Designing a nanobody against a SpoIIAA-like protein

The site on this SpoIIAA-like protein from Methylomagnum ishizawai poses a problem of mixed chemistry. Its largely helical surface sets leucine and aromatic rings among acidic and polar side chains. A binder has to cover the greasy parts without stranding polar groups away from water. All structures and binding effects described here are computed, not observed.

Target sequence: MWRVTYHSDNGVVEAVFGGELTPDELRTAVEATLEAARRHANFLVLADCLELRGGHSLFDLYALVDFLEASGIPPNFKEALLMPGAGREWFEGVEFWETACLNRGLAVRIFSDRAAALAWLLE

Starting nanobody: QVQLVESGGGLVQVGGSLRLSCVVSGSVSSLPLMGWYRQAPGKRREMVADIFDKDFTFYAGSVKGRFTISRDNAKKTSYLQMNNVKPEDTGVYYCRLLGRDSYWGQGTQVTVSS

Co-folded model of the target and the binder:
């Protein structure tokens, strides 16, 4: 499951991911996140992946990075990815996403602490 | 000009092991994402495993713990080690390379017999 919330107090779009998401569900969540960012003219994204368990492959994620890049992401886009502290579950998909986005010049970074993530987004 | 050639397919008994290889030939600047798909007769092609560089791997739930994907970048080769094979593993196995362009191999048949 996924949920998108805009936080008017700090201008952050929060996307929460839980359980297994199919490639189609994940694409829909990314679209909803981008729509919220466009609607509020703020491309500071907090992606809460603490409960994300998978449901998609690296090929699916790679295709989704292509989609994100083609969507016209502004240069001031930032995405903080929350994941659990080192290595308890299969979250290598989240690390792959960070890597693939960085290879495209997108400002994406992983955190294990929510406060640190928000501080980085709001710098 | 880029070709993917699979090898190592064949007949294997239930519970047995088989190793598939995929050799990339031609001029490619990088080999970021390599993977394996399979297709049983009358079924859609399904993802089996993929590997990005050497750091990230993903496995379909049906093969996790039994199959291992690896790669040798110097040889431009991806490997799929299939252990404890089951009848549902029968199918044509396709190698895939994804970077700027997507390339597929011709497929290699794996048949699991009881």
């Amino acid at each position: 499951m996924w949920r998108v919330t805009y936080h008017s107090d700090n201008g952050v779009v929060e996307a929460v991911f839980g359980g297994e998401l199919t490639p189609d569900e994940l694409r829909t969540a990314v679209e909803a996140t981008l729509e919220a960012a466009r609607r509020h003219a703020n491309f500071l994204v907090l992606a809460d992946c603490l409960e994300l368990r998978g449901g998609h492959s690296l090929f699916d994620l790679y295709a989704l990075v292509d989609f994100l890049e083609a969507s016209g992401i502004p240069p001031n886009f930032k995405e903080a990815l929350l994941m659990p502290g080192a290595g308890r579950e299969w979250f290598e998909g989240v690390e792959f996403w960070e890597t693939a986005c960085l290879n495209r010049g997108l400002a994406v970074r992983i955190f294990s602490d929510r406060a640190a993530a928000l501080a980085w987004l709001l710098e | 000009q880029v070709q993917l050639v699979e090898s190592g397919g064949g007949l294997v008994q239930v519970g047995g092991s088989l190793r598939l290889s995929c050799v990339v030939s031609g001029s490619v600047s990088s080999l970021p994402l390599m993977g394996w798909y399979r297709q049983a007769p009358g079924k859609r092609r399904e993802m089996v495993a993929d590997i990005f560089d050497k750091d990230f791997t993903f496995y379909a739930g049906s093969v996790k713990g039994r199959f291992t994907i690896s790669r040798d970048n110097a040889k431009k080769t991806s490997y799929l080690q299939m252990n404890n094979v089951k009848p549902e593993d029968t199918g044509v196995y396709y190698c895939r390379l994804l970077g700027r362009d997507s390339y597929w191999g011709q497929g290699t048949q794996v048949t699991v017999s009881s």

Residues are numbered sequentially along each chain, not by an antibody convention. The nanobody contacts the target through its framework and its three variable loops, CDR1 to CDR3. Each trial alters the current lead, the best design so far, and is compared with it.

Trial 1. Once Leu33→Met/Asp50→Tyr is introduced, the nanobody becomes a weaker binder in the prediction. In the lead, Leu33 of CDR1 lies against target Leu58, Phe59 and Tyr62, while Asp50 of CDR2 hydrogen-bonds to the backbone of target Leu58 and Phe59. The variant has no reliable pose, so its contacts are unknown. Tyrosine probably cannot reproduce the carboxylate's bonds, but either replacement could be responsible.

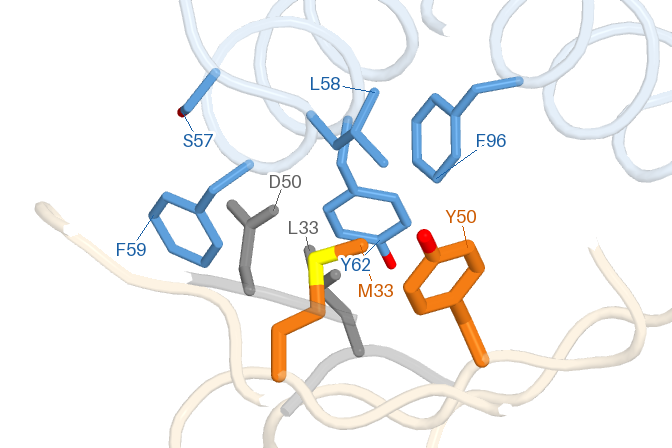
Leu33→Met/Asp50→Tyr near target Leu58, Phe59 and Tyr62, with old side chains gray, new ones orange and target residues blue. Here and below, any dashes link polar atoms that lie close in one sampled model; some don't hold up in repeat predictions, and the text doesn't count them.

Trial 2. In terms of predicted binding, Leu33→Val makes the nanobody inferior to the current lead. Valine is still hydrophobic, but it is one carbon shorter and branches closer to the backbone. It may reach target Leu58, Phe59 and Tyr62 less well in this design, although the pose is too uncertain to tell.

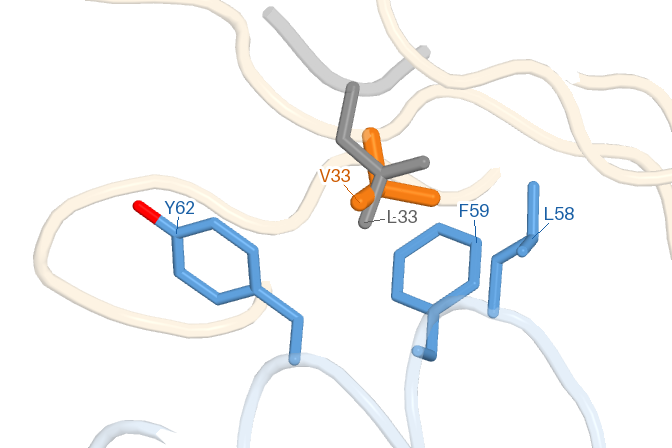
Leu33→Val beside target Leu58, Phe59 and Tyr62.

Trial 3. Binding is modelled for Thr57→Ser, which hurts it. The binder's Thr57, in CDR2, only grazes target Leu58 and Glu92, and serine keeps its hydroxyl while dropping a methyl group. Such faint contacts do not explain why the variant lacks a dependable pose.

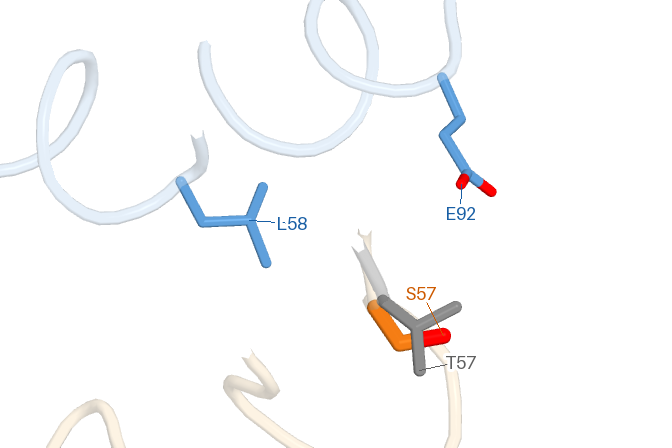
Thr57→Ser with target Leu58 and Glu92.

Trial 4. Carrying Phe58→Arg, the nanobody is predicted to bind more weakly than the current lead. The binder's Phe58, in CDR2, rests against target His56 and Ser57. Arginine puts a long, charged chain in place of the ring and may be hard to accommodate here, though no clear binding arrangement emerges to confirm it.

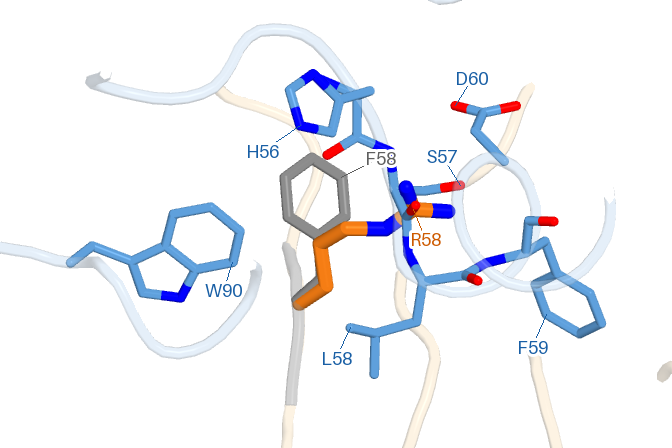
Phe58→Arg laid onto the earlier design's pose, near target His56, Ser57 and Leu58.

Trial 5. With Leu98→Val, the modelled association with the target seems to deteriorate. Leu98 of CDR3 contacts the rings of target Phe59 and Tyr62. The variant cannot be placed with confidence, but a shorter side chain plausibly leaves those rings less well covered.

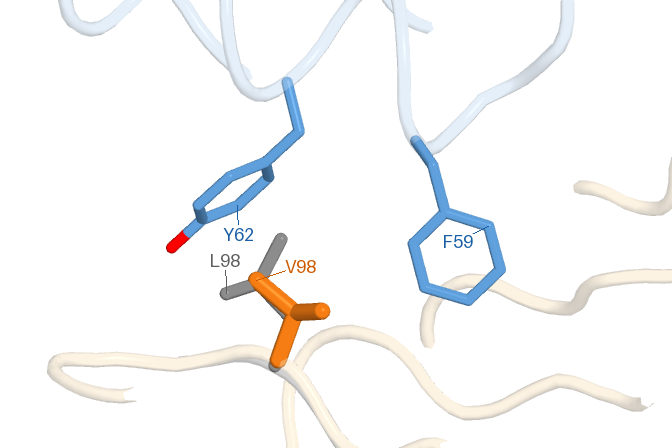
Leu98→Val beside target Phe59 and Tyr62.

Trial 6. Once Phe58→Arg/Gly99→Ser is introduced, the nanobody is expected to bind less tightly. In the lead, binder Phe58 meets target His56 and Ser57, and Gly99 of CDR3 just brushes target Tyr62. The new pose is uncertain. Arginine is already unfavorable alone, so we learn only that serine does not rescue it.

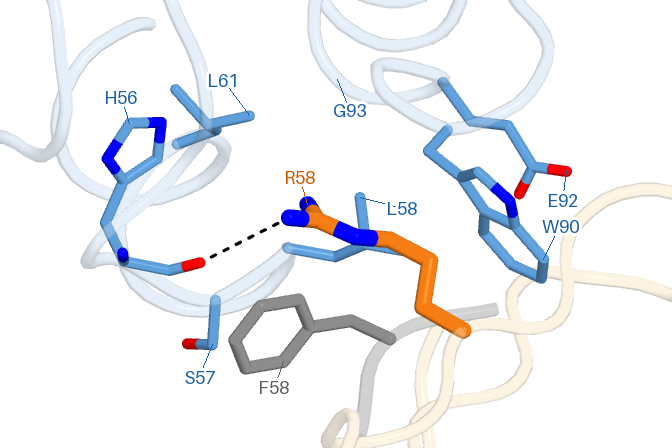
The Phe58→Arg replacement of this pair, near target His56, Ser57 and Leu58.

Trial 7. For predicted binding, Arg96→Gln leaves the nanobody inferior to the current lead. The binder's Arg96, in CDR3, lies against target Phe59. Arginine can offer an aromatic ring both a long aliphatic stem and a flat, positive tip. Glutamine is shorter and neutral, which may be why no trustworthy pose is found.

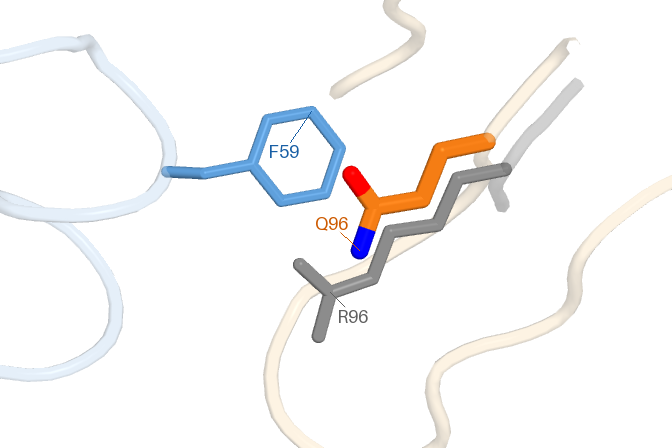
Arg96→Gln beside target Phe59.

Trial 8. Binding is computed for Phe52→Met, which weakens it. Phe52 of CDR2 makes a ring-to-ring contact with target Phe96. Methionine keeps the hydrophobic character but lacks a rigid, flat face. Shape may therefore matter here, although the variant's contacts are unresolved.

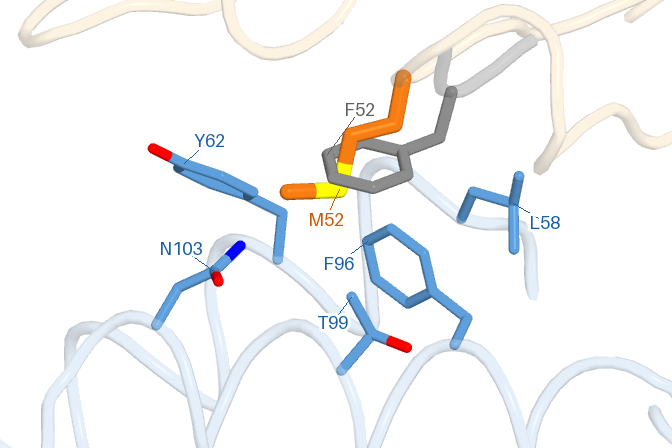
Phe52→Met near target Phe96, Tyr62 and Thr99.

Trial 9. Carrying Phe52→Trp, the nanobody is probably a weaker binder than the current lead, by prediction. Tryptophan offers target Phe96 a larger aromatic surface, yet it too gives no convincing pose. Taken with methionine, this suggests that the position suits a ring of phenylalanine's size.

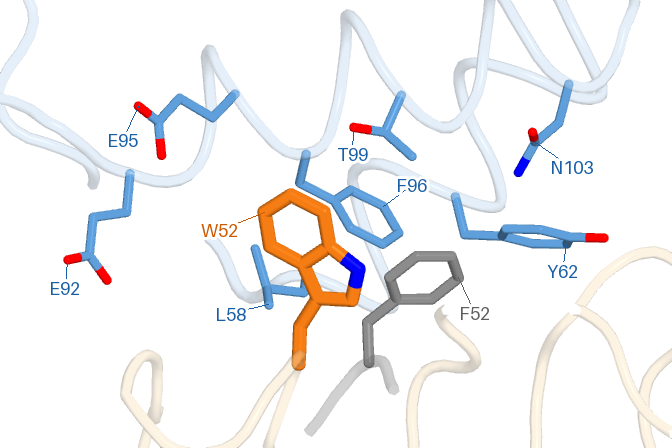
Phe52→Trp near target Phe96, Glu95 and Thr99.

Trial 10. With Asp50→Phe, the computed association seems to worsen. Phenylalanine might look suited to target Leu58 and Phe59, but it cannot form the hydrogen bonds that Asp50 makes to their backbone. The pose is unreliable, as it is with the tyrosine-containing pair in trial 1. Both results fit a need for a small hydrogen-bond acceptor.

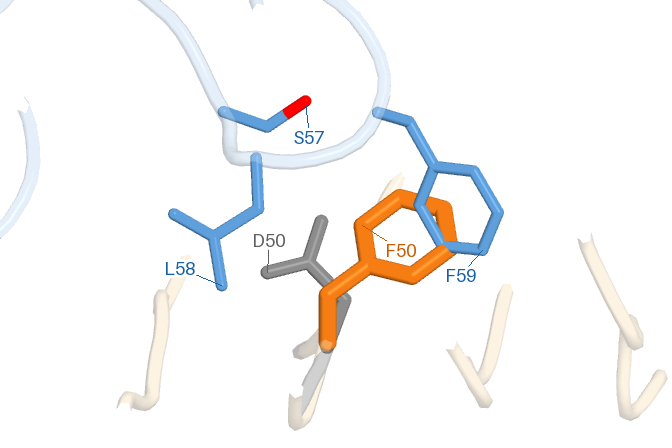
Asp50→Phe laid onto the earlier design's pose, beside target Ser57, Leu58 and Phe59.

Trial 11. Once Gly99→Asn is introduced, the nanobody becomes a poorer binder in the model. Its Gly99 makes only a glancing contact with target Tyr62, and the variant has no well-defined placement. That contact explains little. An added side chain may crowd the loop or restrict a backbone shape that glycine allows.

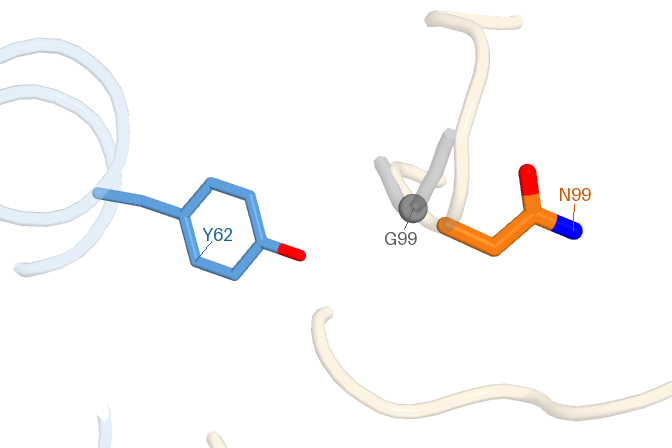
Gly99→Asn laid onto the earlier design's pose, near target Tyr62.

Trial 12. In terms of modelled binding, Phe56→Tyr puts the nanobody below the current lead. Phe56 of CDR2 sits against target Glu92, Glu95 and Phe96. Tyrosine adds only a hydroxyl, which might lack room or a bonding partner, but the pose is too doubtful to check.

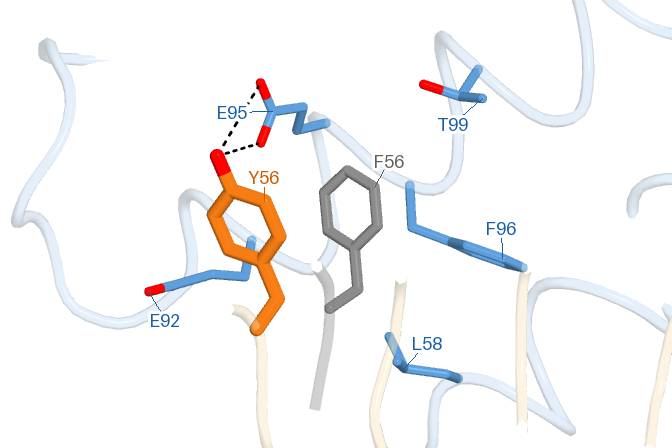
Phe56→Tyr among target Glu92, Glu95 and Phe96.

Trial 13. Binding is predicted for Phe56→Asn, which impairs it. A small amide replaces the ring that covers target Phe96 and the two glutamates, and the variant's position on the target is unclear. Both polar replacements fare worse, suggesting that this spot prefers a nonpolar ring despite its acidic neighbors.

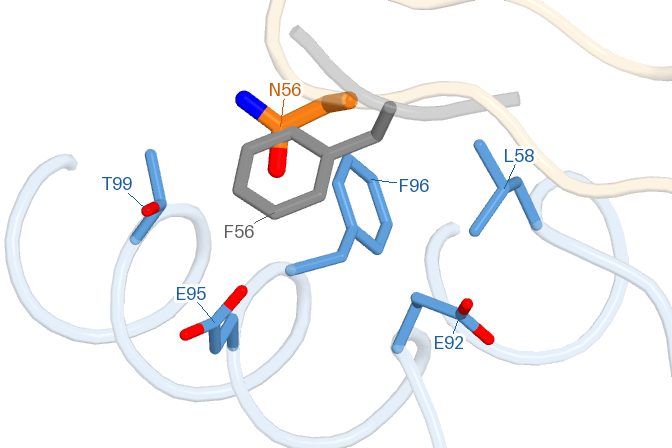
Phe56→Asn among target Glu92, Glu95 and Phe96.

Trial 14. Carrying Pro32→Val/Phe58→Gly, the nanobody is predicted to be a stronger binder than the current lead. In CDR1, Pro32 only skims target Tyr62, whereas Val32 settles against it. Binder Gly58 gives up the ring's contacts with target His56 and Ser57 and lightly touches target Leu58. Binder Phe56 also loses contact with target Glu92.

The gain could come from better packing at position 32, less bulk at 58, or both. The ring at 58 is evidently dispensable in this combination, so arginine's earlier penalty may reflect its own size or charge. Both replacements are carried forward.

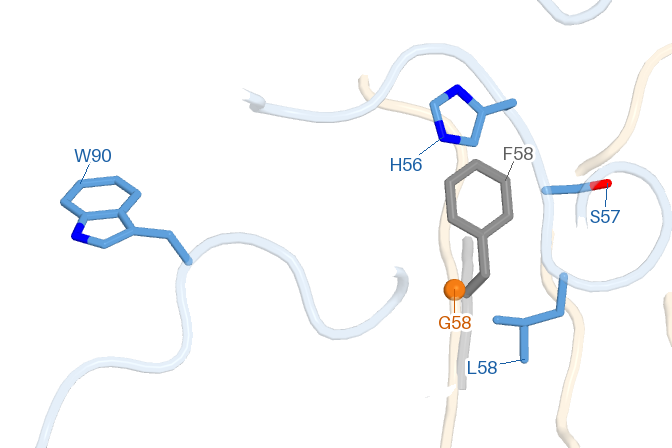
The Phe58→Gly replacement of this pair, near target His56, Ser57 and Leu58.

Trial 15. With Leu33→Glu, the predicted association deteriorates sharply. Leu33 faces target Leu58, Phe59 and Tyr62, and the variant yields no credible pose. Burying a carboxylate among these side chains would strip away its water with little compensation, a likely reason for so large a loss.

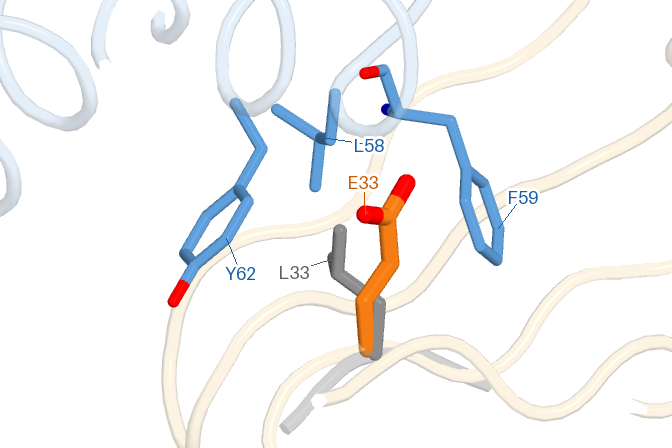
Leu33→Glu laid onto the earlier design's pose, facing target Leu58, Phe59 and Tyr62.

Trial 16. Once Ser102→Asp is introduced, the nanobody becomes a tighter binder in the prediction. Neither serine nor aspartate at this CDR3 position makes a persistent contact with the target, so the contacts do not account for the gain. An indirect effect on the loop is possible. Asp102 joins the current lead.

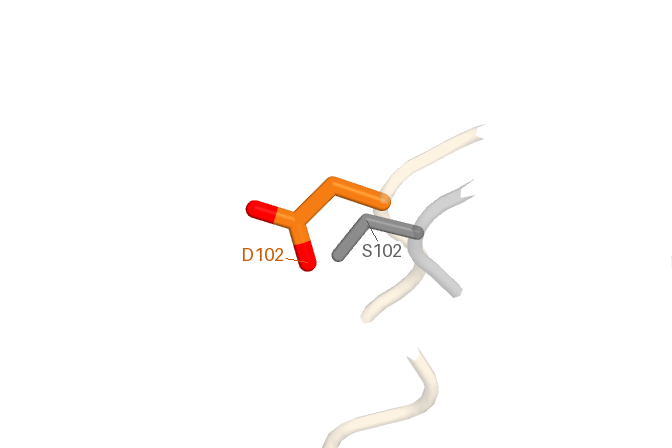
Ser102→Asp, with no target residue close enough to be drawn.

Trial 17. In terms of predicted binding, Leu33→Val makes the nanobody far superior to the current lead. Valine keeps leucine's contacts with target Leu58, Phe59 and Tyr62, while the surrounding interface shifts. The backbone of binder Leu31 gains a hydrogen bond to target Tyr62, binder Phe56 reaches target Leu58, and binder Leu98 reaches target Ala63. Binder Val32 loses its contact with Tyr62.

The same replacement is unfavorable in trial 2, before Val32, Gly58 and Asp102 are present. In this new setting, the smaller side chain may let the loops sit closer to the target, though which earlier change permits it is unknown. Val33 is kept.

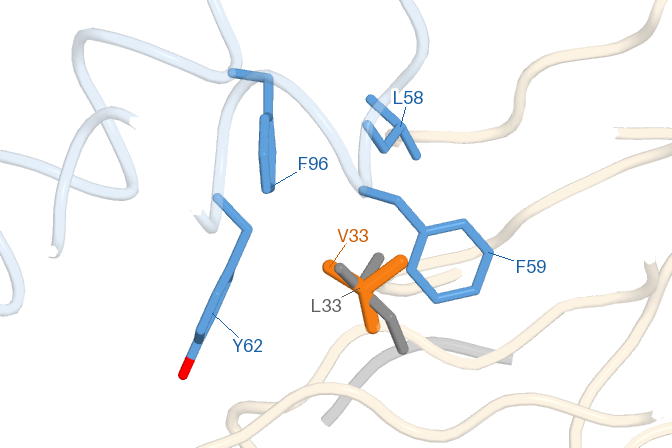
Leu33→Val beside target Leu58, Phe59, Tyr62 and Phe96.

The best design overall carries Pro32→Val/Leu33→Val/Phe58→Gly/Ser102→Asp. It is predicted to bind far better than the starting nanobody, and its interface is modelled with confidence.

Final nanobody: QVQLVESGGGLVQVGGSLRLSCVVSGSVSSLVVMGWYRQAPGKRREMVADIFDKDFTGYAGSVKGRFTISRDNAKKTSYLQMNNVKPEDTGVYYCRLLGRDDYWGQGTQVTVSS

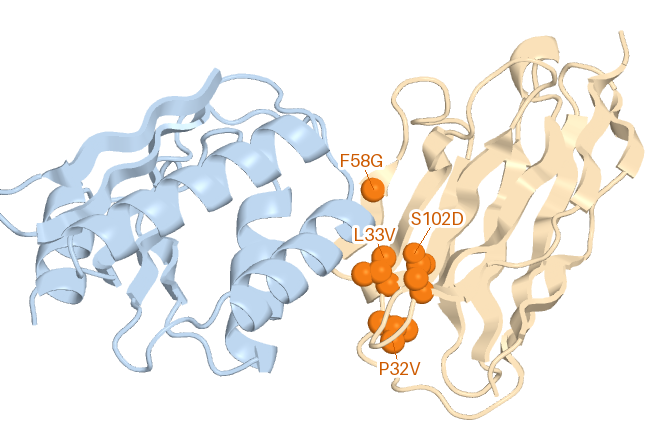
The whole final complex, with the target pale blue, the binder pale orange and side chains that differ from the start as orange spheres.

The predictions favor a binder that covers target Leu58, Phe59 and Tyr62 with well-fitted hydrophobic side chains: valine at binder position 33, in the final setting, and leucine at 98. Binder Arg96 and framework Tyr37 add to the cover over Phe59, and framework Met47 meets target Ser57. Phenylalanines at binder positions 52 and 56 suit the adjoining patch around target Phe96. Two polar anchors complete the interface, binder Asp50 bonding to the backbone of target Leu58 and Phe59, and the backbone of binder Leu31 bonding to target Tyr62.

The models disfavor a negative charge at binder position 33 most strongly. They also argue against a ring at 50, methionine or tryptophan at 52, polar groups at 56, serine at 57, arginine at 58, shorter side chains at 96 and 98, and asparagine at 99. Most of these preferences come from the starting design and from variants with uncertain poses. As valine at 33 shows, a replacement can deserve another test once other parts of the binder have changed.